Substitutions in a nanobody designed against a mercury-binding protein

The target was the periplasmic mercury ion-binding protein from Pseudomonadota.

Target sequence: MHRPARIIAVSAALLASSVALAGERTVTLAVDKMTCASCPYIVKQALTRVSGVKRADVSFEEKSATVTFDDAATSVAGLTKATADVGFPSRVVER

Starting nanobody, numbered sequentially rather than by an antibody scheme: EVQLVESGGGLVQPGRSLTLSCAASGFSVSTNNMGWYRQAPGKQRELVAAIVRRVTLYADSVKGRFTISRDNAKNSIYLQMNSLRPEDTALYYCARIVIGSPEGEGVWGQGTQVTVSS

In silico complex, binder last:
């Protein structure tokens, strides 16, 4: 009879994730032409120079980039343009 | 024959500046992506700066201190290194970067040593 707070805290605590989502998005891009040893570093630097990008994790093995960004400062179109401008066409991976 | 020749390295004190040069022959720097790499003892070679198409890119550790440039008339690229730190000590290479090819950076120079020490 003294454990109802654990159930309430579970449902309310899941909304705490909304604090991490305020204006911040994470997307995964499929990145073409990533075939060279320097390619992941070029893609990462192209993304991180975009204003509003907080983090870019590039996987050579997966041919992908996972980007965390402020969606008030840039957009998915801004990210894909950044990689294309350095020779790496990319597209968002929809779920 | 494709060649890349780096020069301008040396021993300098922390806080000083150096300019590295890379002279290319056998291809045009104006129509190729180019990069500067460095390798410290016991570490992997890392990309420091690049000109890819019309975009310049820098490693986070050198942003604001290093500047890559191209002189098409001399068929050369340069790396201006300001505010040098001991952790910038490395063998510096230039390379042509080939995107979309399995060969990647197929041609390397001999490298030029930069040592930052008091």
């Amino acid at each position: 009879m003294h454990r109802p707070a654990r159930i309430i805290a579970v449902s309310a605590a899941l909304l705490a994730s909304s604090v991490a989502l305020a204006g911040e998005r994470t997307v995964t891009l499929a990145v073409d032409k990533m075939t060279c040893a320097s390619c992941p570093y070029i893609v990462k630097q192209a993304l991180t120079r975009v204003s509003g990008v907080k983090r870019a994790d590039v996987s050579f093995e997966e041919k992908s980039a996972t980007v965390t960004f402020d969606d008030a400062a840039t957009s998915v179109a801004g990210l894909t343009k950044a990689t294309a401008d350095v020779g790496f066409p990319s597209r968002v991976v929809e779920r | 024959e494709v060649q890349l020749v780096e020069s301008g390295g040396g021993l300098v004190q922390p806080g000083r500046s150096l300019t590295l040069s890379c002279a290319a022959s056998g291809f045009s720097v104006s129509t190729n992506n180019m990069g500067w790499y460095r390798q410290a003892p016991g570490k992997q070679r890392e990309l420091v700066a690049a000109i890819v198409r019309r975009v310049t890119l820098y490693a986070d550790s050198v942003k604001g201190r290093f500047t890559i440039s191209r002189d098409n008339a001399k068929n050369s690229i340069y790396l201006q290194m300001n505010s040098l730190r001991p952790e910038d000590t490395a063998l510096y290479y230039c390379a042509r970067i080939v995107i979309g090819s399995p060969e990647g950076e197929g041609v390397w120079g001999q490298g030029t040593q930069v040592t930052v020490s008091s």

All structures and effects on binding were computed, not measured, and reflect how a structure prediction model judged each interface.

The first variant combined Val98→Phe and Gly104→Leu in the binder's CDR3 loop. Val98 had only grazed the target's Cys36, and Gly104 had made no consistent contact. The pair ranked better than the starting design and became the incumbent, the design on which further substitutions were built. Phe98 still only grazed Cys36, Leu104 found no regular partner, and the binder's Glu105 lost a hydrogen bond to the target's Ser38, so the contacts did not explain the gain.

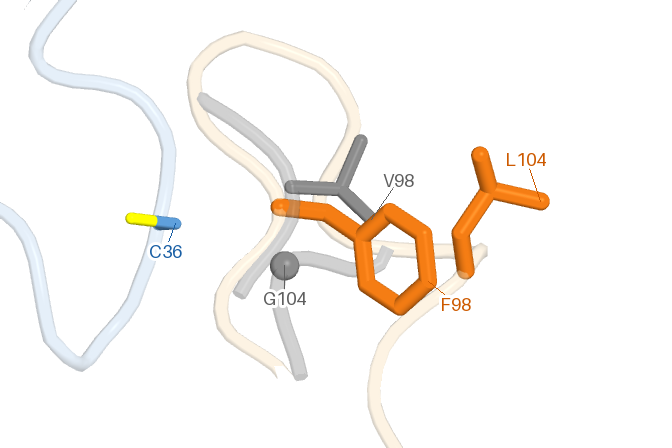
Val98→Phe and Gly104→Leu near target Cys36, with old side chains in gray, new ones in orange and target residues in blue. Here and below, any dashes link polar atoms that lie close in one sampled model; only those that persist from model to model count as bonds in the text.

Glu105→Ala removed a CDR3 carboxylate that now had no stable contact with the target. This variant ranked far worse. Alanine made no stable contact either, leaving no direct explanation, although a charge can act at a distance without touching anything.

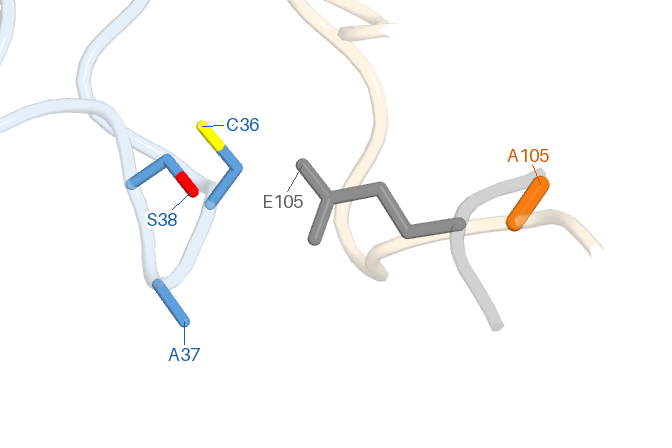
Glu105→Ala beside target Cys36, Ala37 and Ser38.

In CDR2, Val52→Tyr replaced a residue nestled against the target's Ile42 and Val86. The substitution was predicted to be severely damaging, and the nanobody could no longer be placed with confidence. A hydrophobic spot that suited valine probably had too little room for a phenol ring.

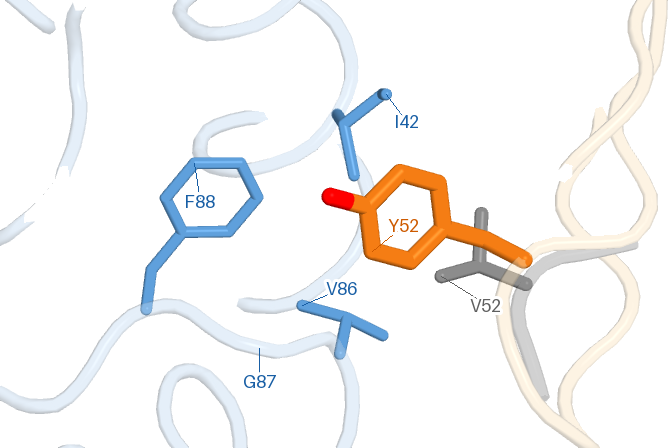
Val52→Tyr with target Ile42, Val86, Gly87 and Phe88.

Glu105→Phe put an aromatic ring in place of the binder's unpartnered glutamate. It ranked worse than the incumbent. The ring found no lasting contact, so the charge had apparently been given up with no packing in return.

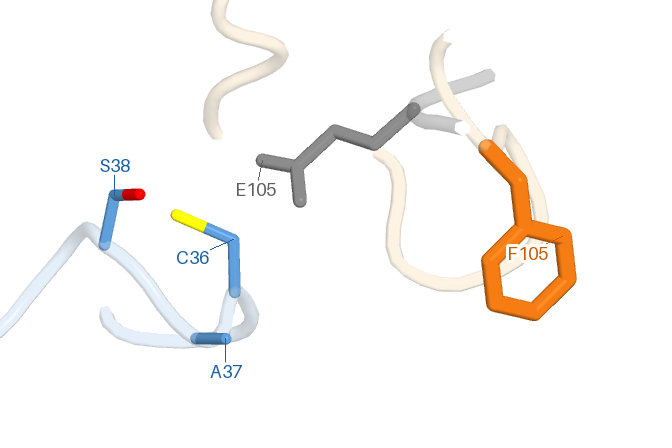
Glu105→Phe beside target Cys36, Ala37 and Ser38.

Arg53→Lys and Thr56→Ile were made together in CDR2. Arg53 had hydrogen-bonded to the backbone of the target's Ala84, and the backbone of Thr56 to the target's Arg49. The combination was predicted to be damaging. Both bonds disappeared: Lys53 lay against target Val86 and Ile56 scarcely reached Arg49, while the binder's Ile99 gained packing on target Lys33. Either substitution could have been responsible.

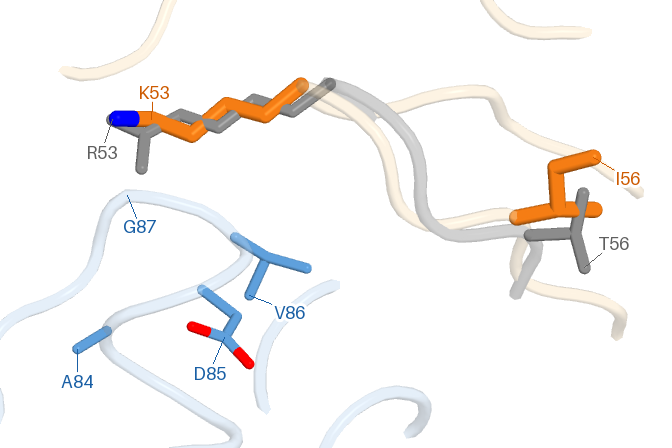
Arg53→Lys and Thr56→Ile with target Ala84, Asp85, Val86 and Gly87.

Gly100→Glu added an acidic side chain to CDR3 where glycine had only brushed the target's Lys33 and Thr35. It was predicted to be advantageous and joined Phe98 and Leu104 in the incumbent. Glu100 formed a salt bridge with Lys33, and the binder's Arg53 gained packing against target Val86. Pairing a previously unmatched positive charge was the likely source of the benefit.

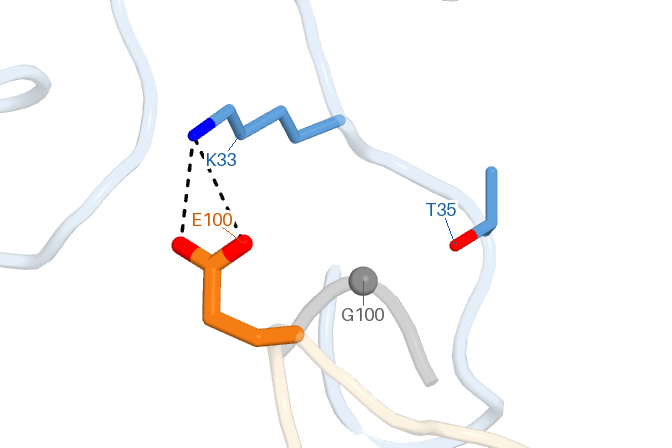
Gly100→Glu with target Lys33 and Thr35.

Val52→Asn exchanged the binder's valine on target Ile42 and Val86 for a polar residue of similar size. The variant ranked far worse, and no reliable binding arrangement emerged. Burying an amide without hydrogen-bond partners is costly, so this result and the tyrosine together suggested that the position needed to be both compact and nonpolar.

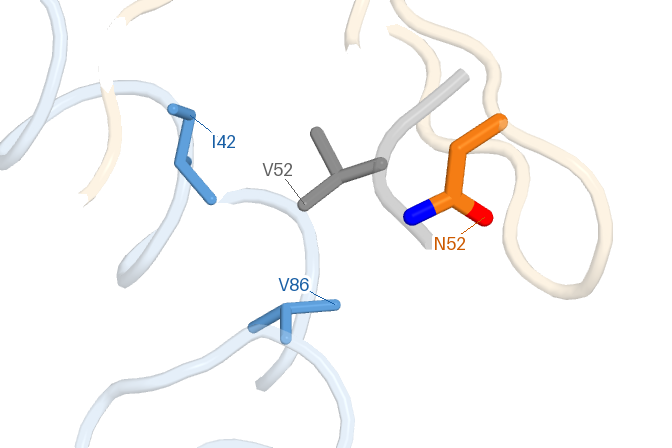
Val52→Asn, overlaid on the earlier design's pose, with target Ile42 and Val86.

The next variant paired Leu57→Asp with Glu100→Arg. Leu57 in CDR2 had rested on the target's Ile42, Gln45, Ala46 and Val86, while Glu100 had held the salt bridge to target Lys33. The predicted damage was severe, and the model could not settle on a complex. A carboxylate on a largely hydrophobic patch and an arginine facing a lysine were both plausible causes, and their effects could not be separated.

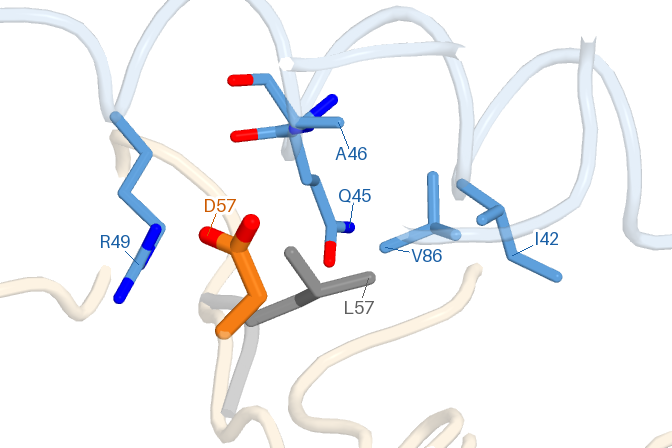
Leu57→Asp, overlaid on the earlier design's pose, with target Ile42, Gln45, Ala46, Arg49 and Val86.

Glu105→Asp shortened a side chain that, in this incumbent, lightly touched the target's Cys36, Ala37 and Ser38. It was predicted to be tolerated, ranking about level, and the incumbent kept its glutamate. Asp105 still skimmed Cys36 and Ala37. Charge therefore seemed to matter more than length, perhaps because Ser38 lay at the start of a helix, where exposed backbone amides favor a nearby acid.

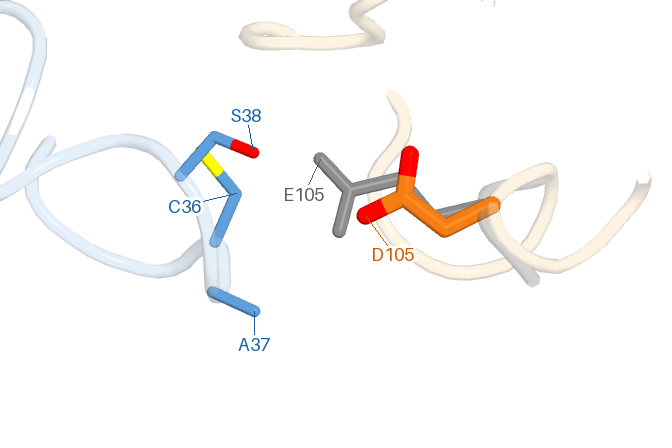
Glu105→Asp beside target Cys36, Ala37 and Ser38.

Leu57→Val trimmed the binder's leucine that spanned target Ile42, Gln45, Ala46 and Val86. It ranked far worse. Valine retained only the packing on Gln45. In the binder's framework, Arg45 lost its backbone hydrogen bond to target Tyr41, Glu46 its packing on that ring, and Leu47 its backbone hydrogen bond to target Gln45. Hydrophobicity alone seemed insufficient without leucine's reach.

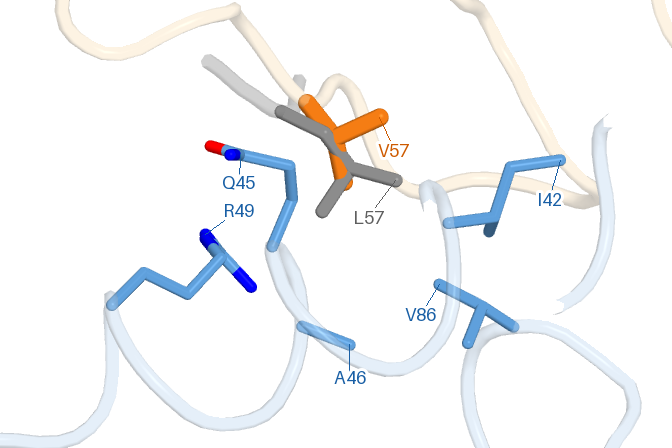
Leu57→Val with target Ile42, Gln45, Ala46, Arg49 and Val86.

Tyr58→Asp altered the neighboring CDR2 residue, whose backbone had hydrogen-bonded to the target's Gln45. The model judged it highly damaging. Asp58 made only glancing contact with target Tyr41 and Gln45. Three framework contacts also went: those of Arg45 and Glu46 with target Tyr41, and the packing of Tyr37 on target Ser38. The binder's Val55 gained packing on target Asp85, and its Ile99 a backbone hydrogen bond to target Thr35. The tyrosine side chain may have helped position the backbone, and with it the surrounding binding face.

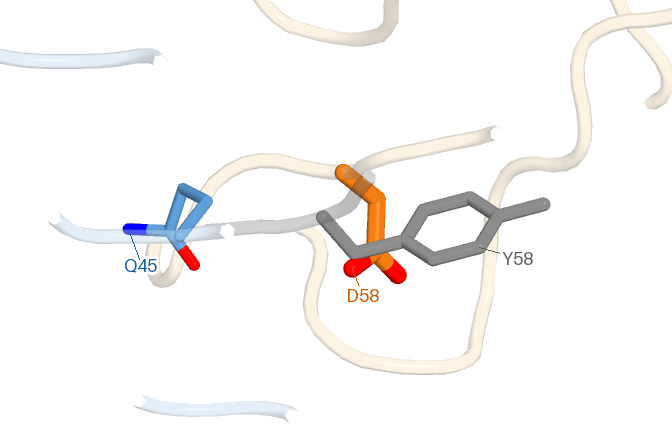
Tyr58→Asp with target Gln45.

Ile97→Trp enlarged a CDR3 residue that sat against the target's Ile42. This variant fell far below the incumbent and yielded no trustworthy placement. The indole was probably too bulky to fit against the target helix.

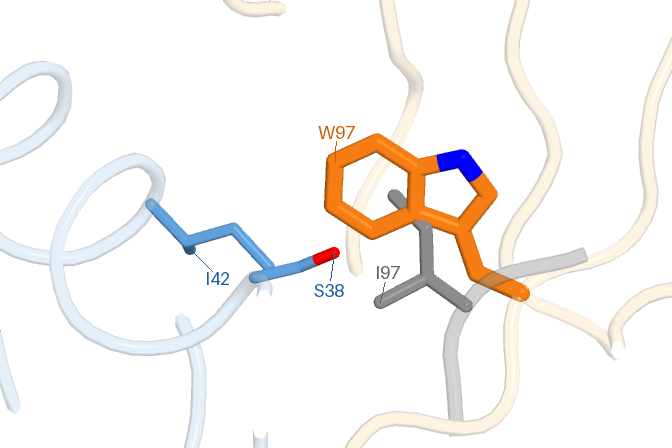
Ile97→Trp with target Ser38 and Ile42.

Pro102→Asp and Glu105→Lys came together in CDR3. Pro102 had leaned on the target's Thr35 and Cys36, and Glu105 had lain at the edge of target Cys36, Ala37 and Ser38. The pair ranked far worse. Asp102 only brushed Cys36 and Ala37, Lys105 had no consistent partner, and the same three framework contacts were lost, although the binder's Lys63 gained a hydrogen bond to target Gln45. The result fitted a preference for an acid at position 105, but losing proline's packing and rigidity could also have contributed.

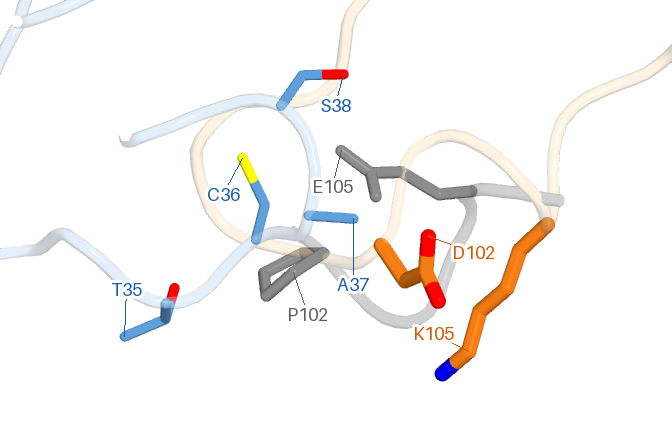
Pro102→Asp and Glu105→Lys with target Thr35, Cys36, Ala37 and Ser38.

Another variant carried Ala59→Leu in CDR2 and Ile99→Phe in CDR3. Ala59 had hardly touched the target's Gln45, whereas Ile99 had packed against its Ile42 and Phe88. Together they were predicted to be strongly damaging. Leu59 remained peripheral, and Phe99 kept both packing partners while adding a backbone hydrogen bond to target Thr35. The binder's Leu47 reached target Ile42, but its Glu100 lost the salt bridge to target Lys33. Added bulk may have shifted CDR3, though neither substitution could be blamed alone.

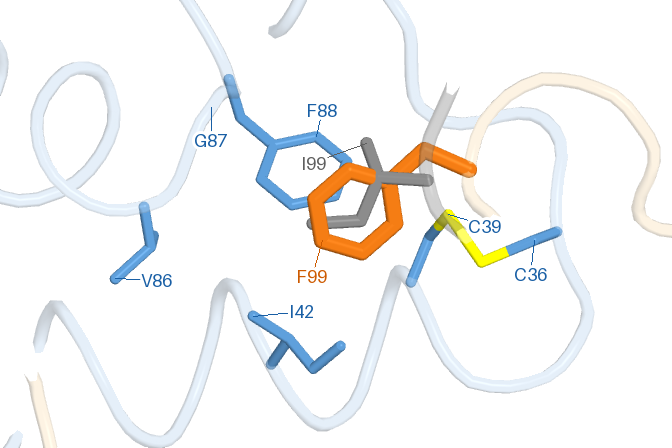
Ile99→Phe with target Cys36, Cys39, Ile42, Val86, Gly87 and Phe88.

Arg53→Leu replaced the CDR2 arginine that bonded to the backbone of target Ala84 and lay against target Val86. The ranking was essentially unchanged, and the incumbent stood. Leu53 lost the hydrogen bond but kept the packing, while the binder's Glu100 added packing on target Lys33. The Ala84 bond thus appeared dispensable, at least with a nonpolar residue covering Val86.

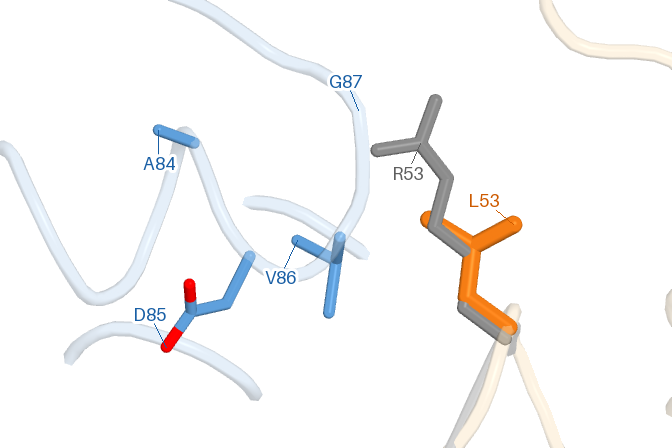
Arg53→Leu with target Ala84, Asp85, Val86 and Gly87.

Tyr58→His and Ala59→Gln changed adjacent CDR2 residues, which had met the target's Gln45 through a backbone hydrogen bond and a faint touch, respectively. This variant ranked far worse. His58 only skimmed target Tyr41 and Gln45. Gln59 packed on Tyr41, both it and the binder's Val48 formed backbone hydrogen bonds to that residue, and the binder's Lys63 bonded to Gln45. The three framework contacts of Tyr37, Arg45 and Glu46 vanished again, suggesting that the new bonds belonged to a shifted, less favorable arrangement.

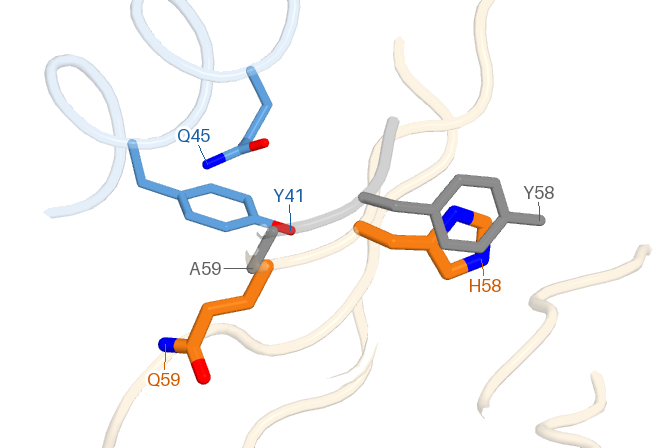
Tyr58→His and Ala59→Gln with target Tyr41 and Gln45.

Arg53→Phe was combined with Ile99→His. The arginine had engaged target Ala84 and Val86, and the isoleucine target Ile42 and Phe88. Heavy damage was predicted. Phe53 lay on target Val86 and Gly87, while His99 kept Phe88 and gained a backbone hydrogen bond to target Thr35 but left Ile42. The binder's Val55 picked up target Asp85, and the same framework trio was lost. Since position 53 had accepted leucine, a polar ring at 99 was the likelier cause, though it was not tested alone.

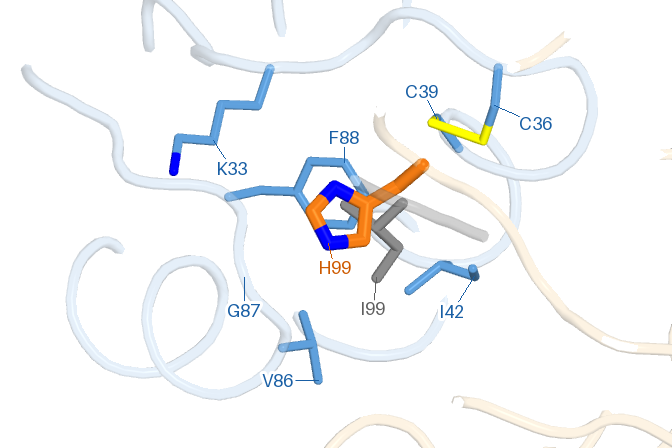
Ile99→His with target Lys33, Cys36, Cys39, Ile42, Val86, Gly87 and Phe88.

Glu105→Met offered an uncharged side chain of similar length where glutamate had grazed the target's Cys36, Ala37 and Ser38. It ranked far worse. Met105 held no stable contact, and although the binder's Ile99 gained a backbone hydrogen bond to target Thr35, the three framework contacts disappeared. Set beside the tolerated aspartate, this again pointed to negative charge as the useful property.

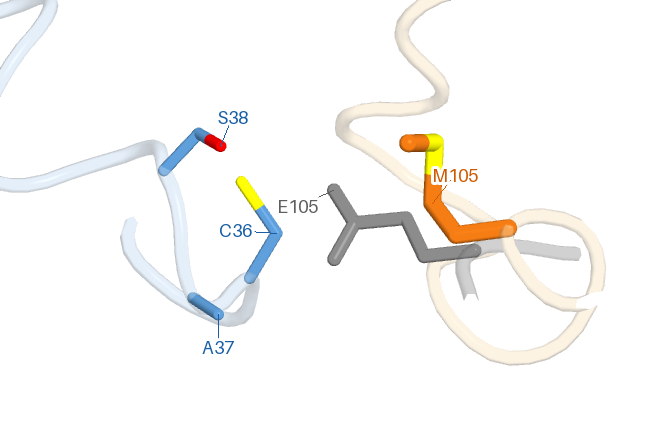
Glu105→Met beside target Cys36, Ala37 and Ser38.

The best design overall carried Val98→Phe, Gly100→Glu and Gly104→Leu. It ranked far better than the starting nanobody, and its interface was predicted with confidence.

Final sequence: EVQLVESGGGLVQPGRSLTLSCAASGFSVSTNNMGWYRQAPGKQRELVAAIVRRVTLYADSVKGRFTISRDNAKNSIYLQMNSLRPEDTALYYCARIFIESPELEGVWGQGTQVTVSS

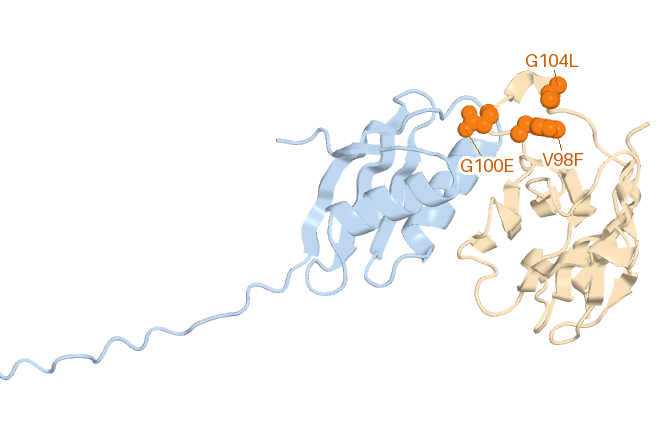
The whole final complex, with the target in pale blue, the binder in pale orange and side chains that differ from the start as orange spheres.

The predictions favored a binder that covered the target's Ile42, Val86 and Phe88 with closely fitted aliphatic side chains: compact valine at 52, leucine at 57 and isoleucines at 97 and 99. Around these, they favored keeping the binder's Tyr58, probably its Thr56 and Pro102, and the framework contacts along target Ser38, Tyr41 and Gln45. Acids were preferred at two binder positions, glutamate at 100 to pair with target Lys33 and either glutamate or aspartate at 105. Position 53 accepted arginine or leucine against target Val86, and the binder's Phe98 and Leu104 helped as a pair for unclear reasons. The changes to avoid, by these predictions, were bulky or polar residues on the hydrophobic patch, a shorter side chain at 57, loss of the negative charge at 105, and new contacts gained at the expense of those the framework already made.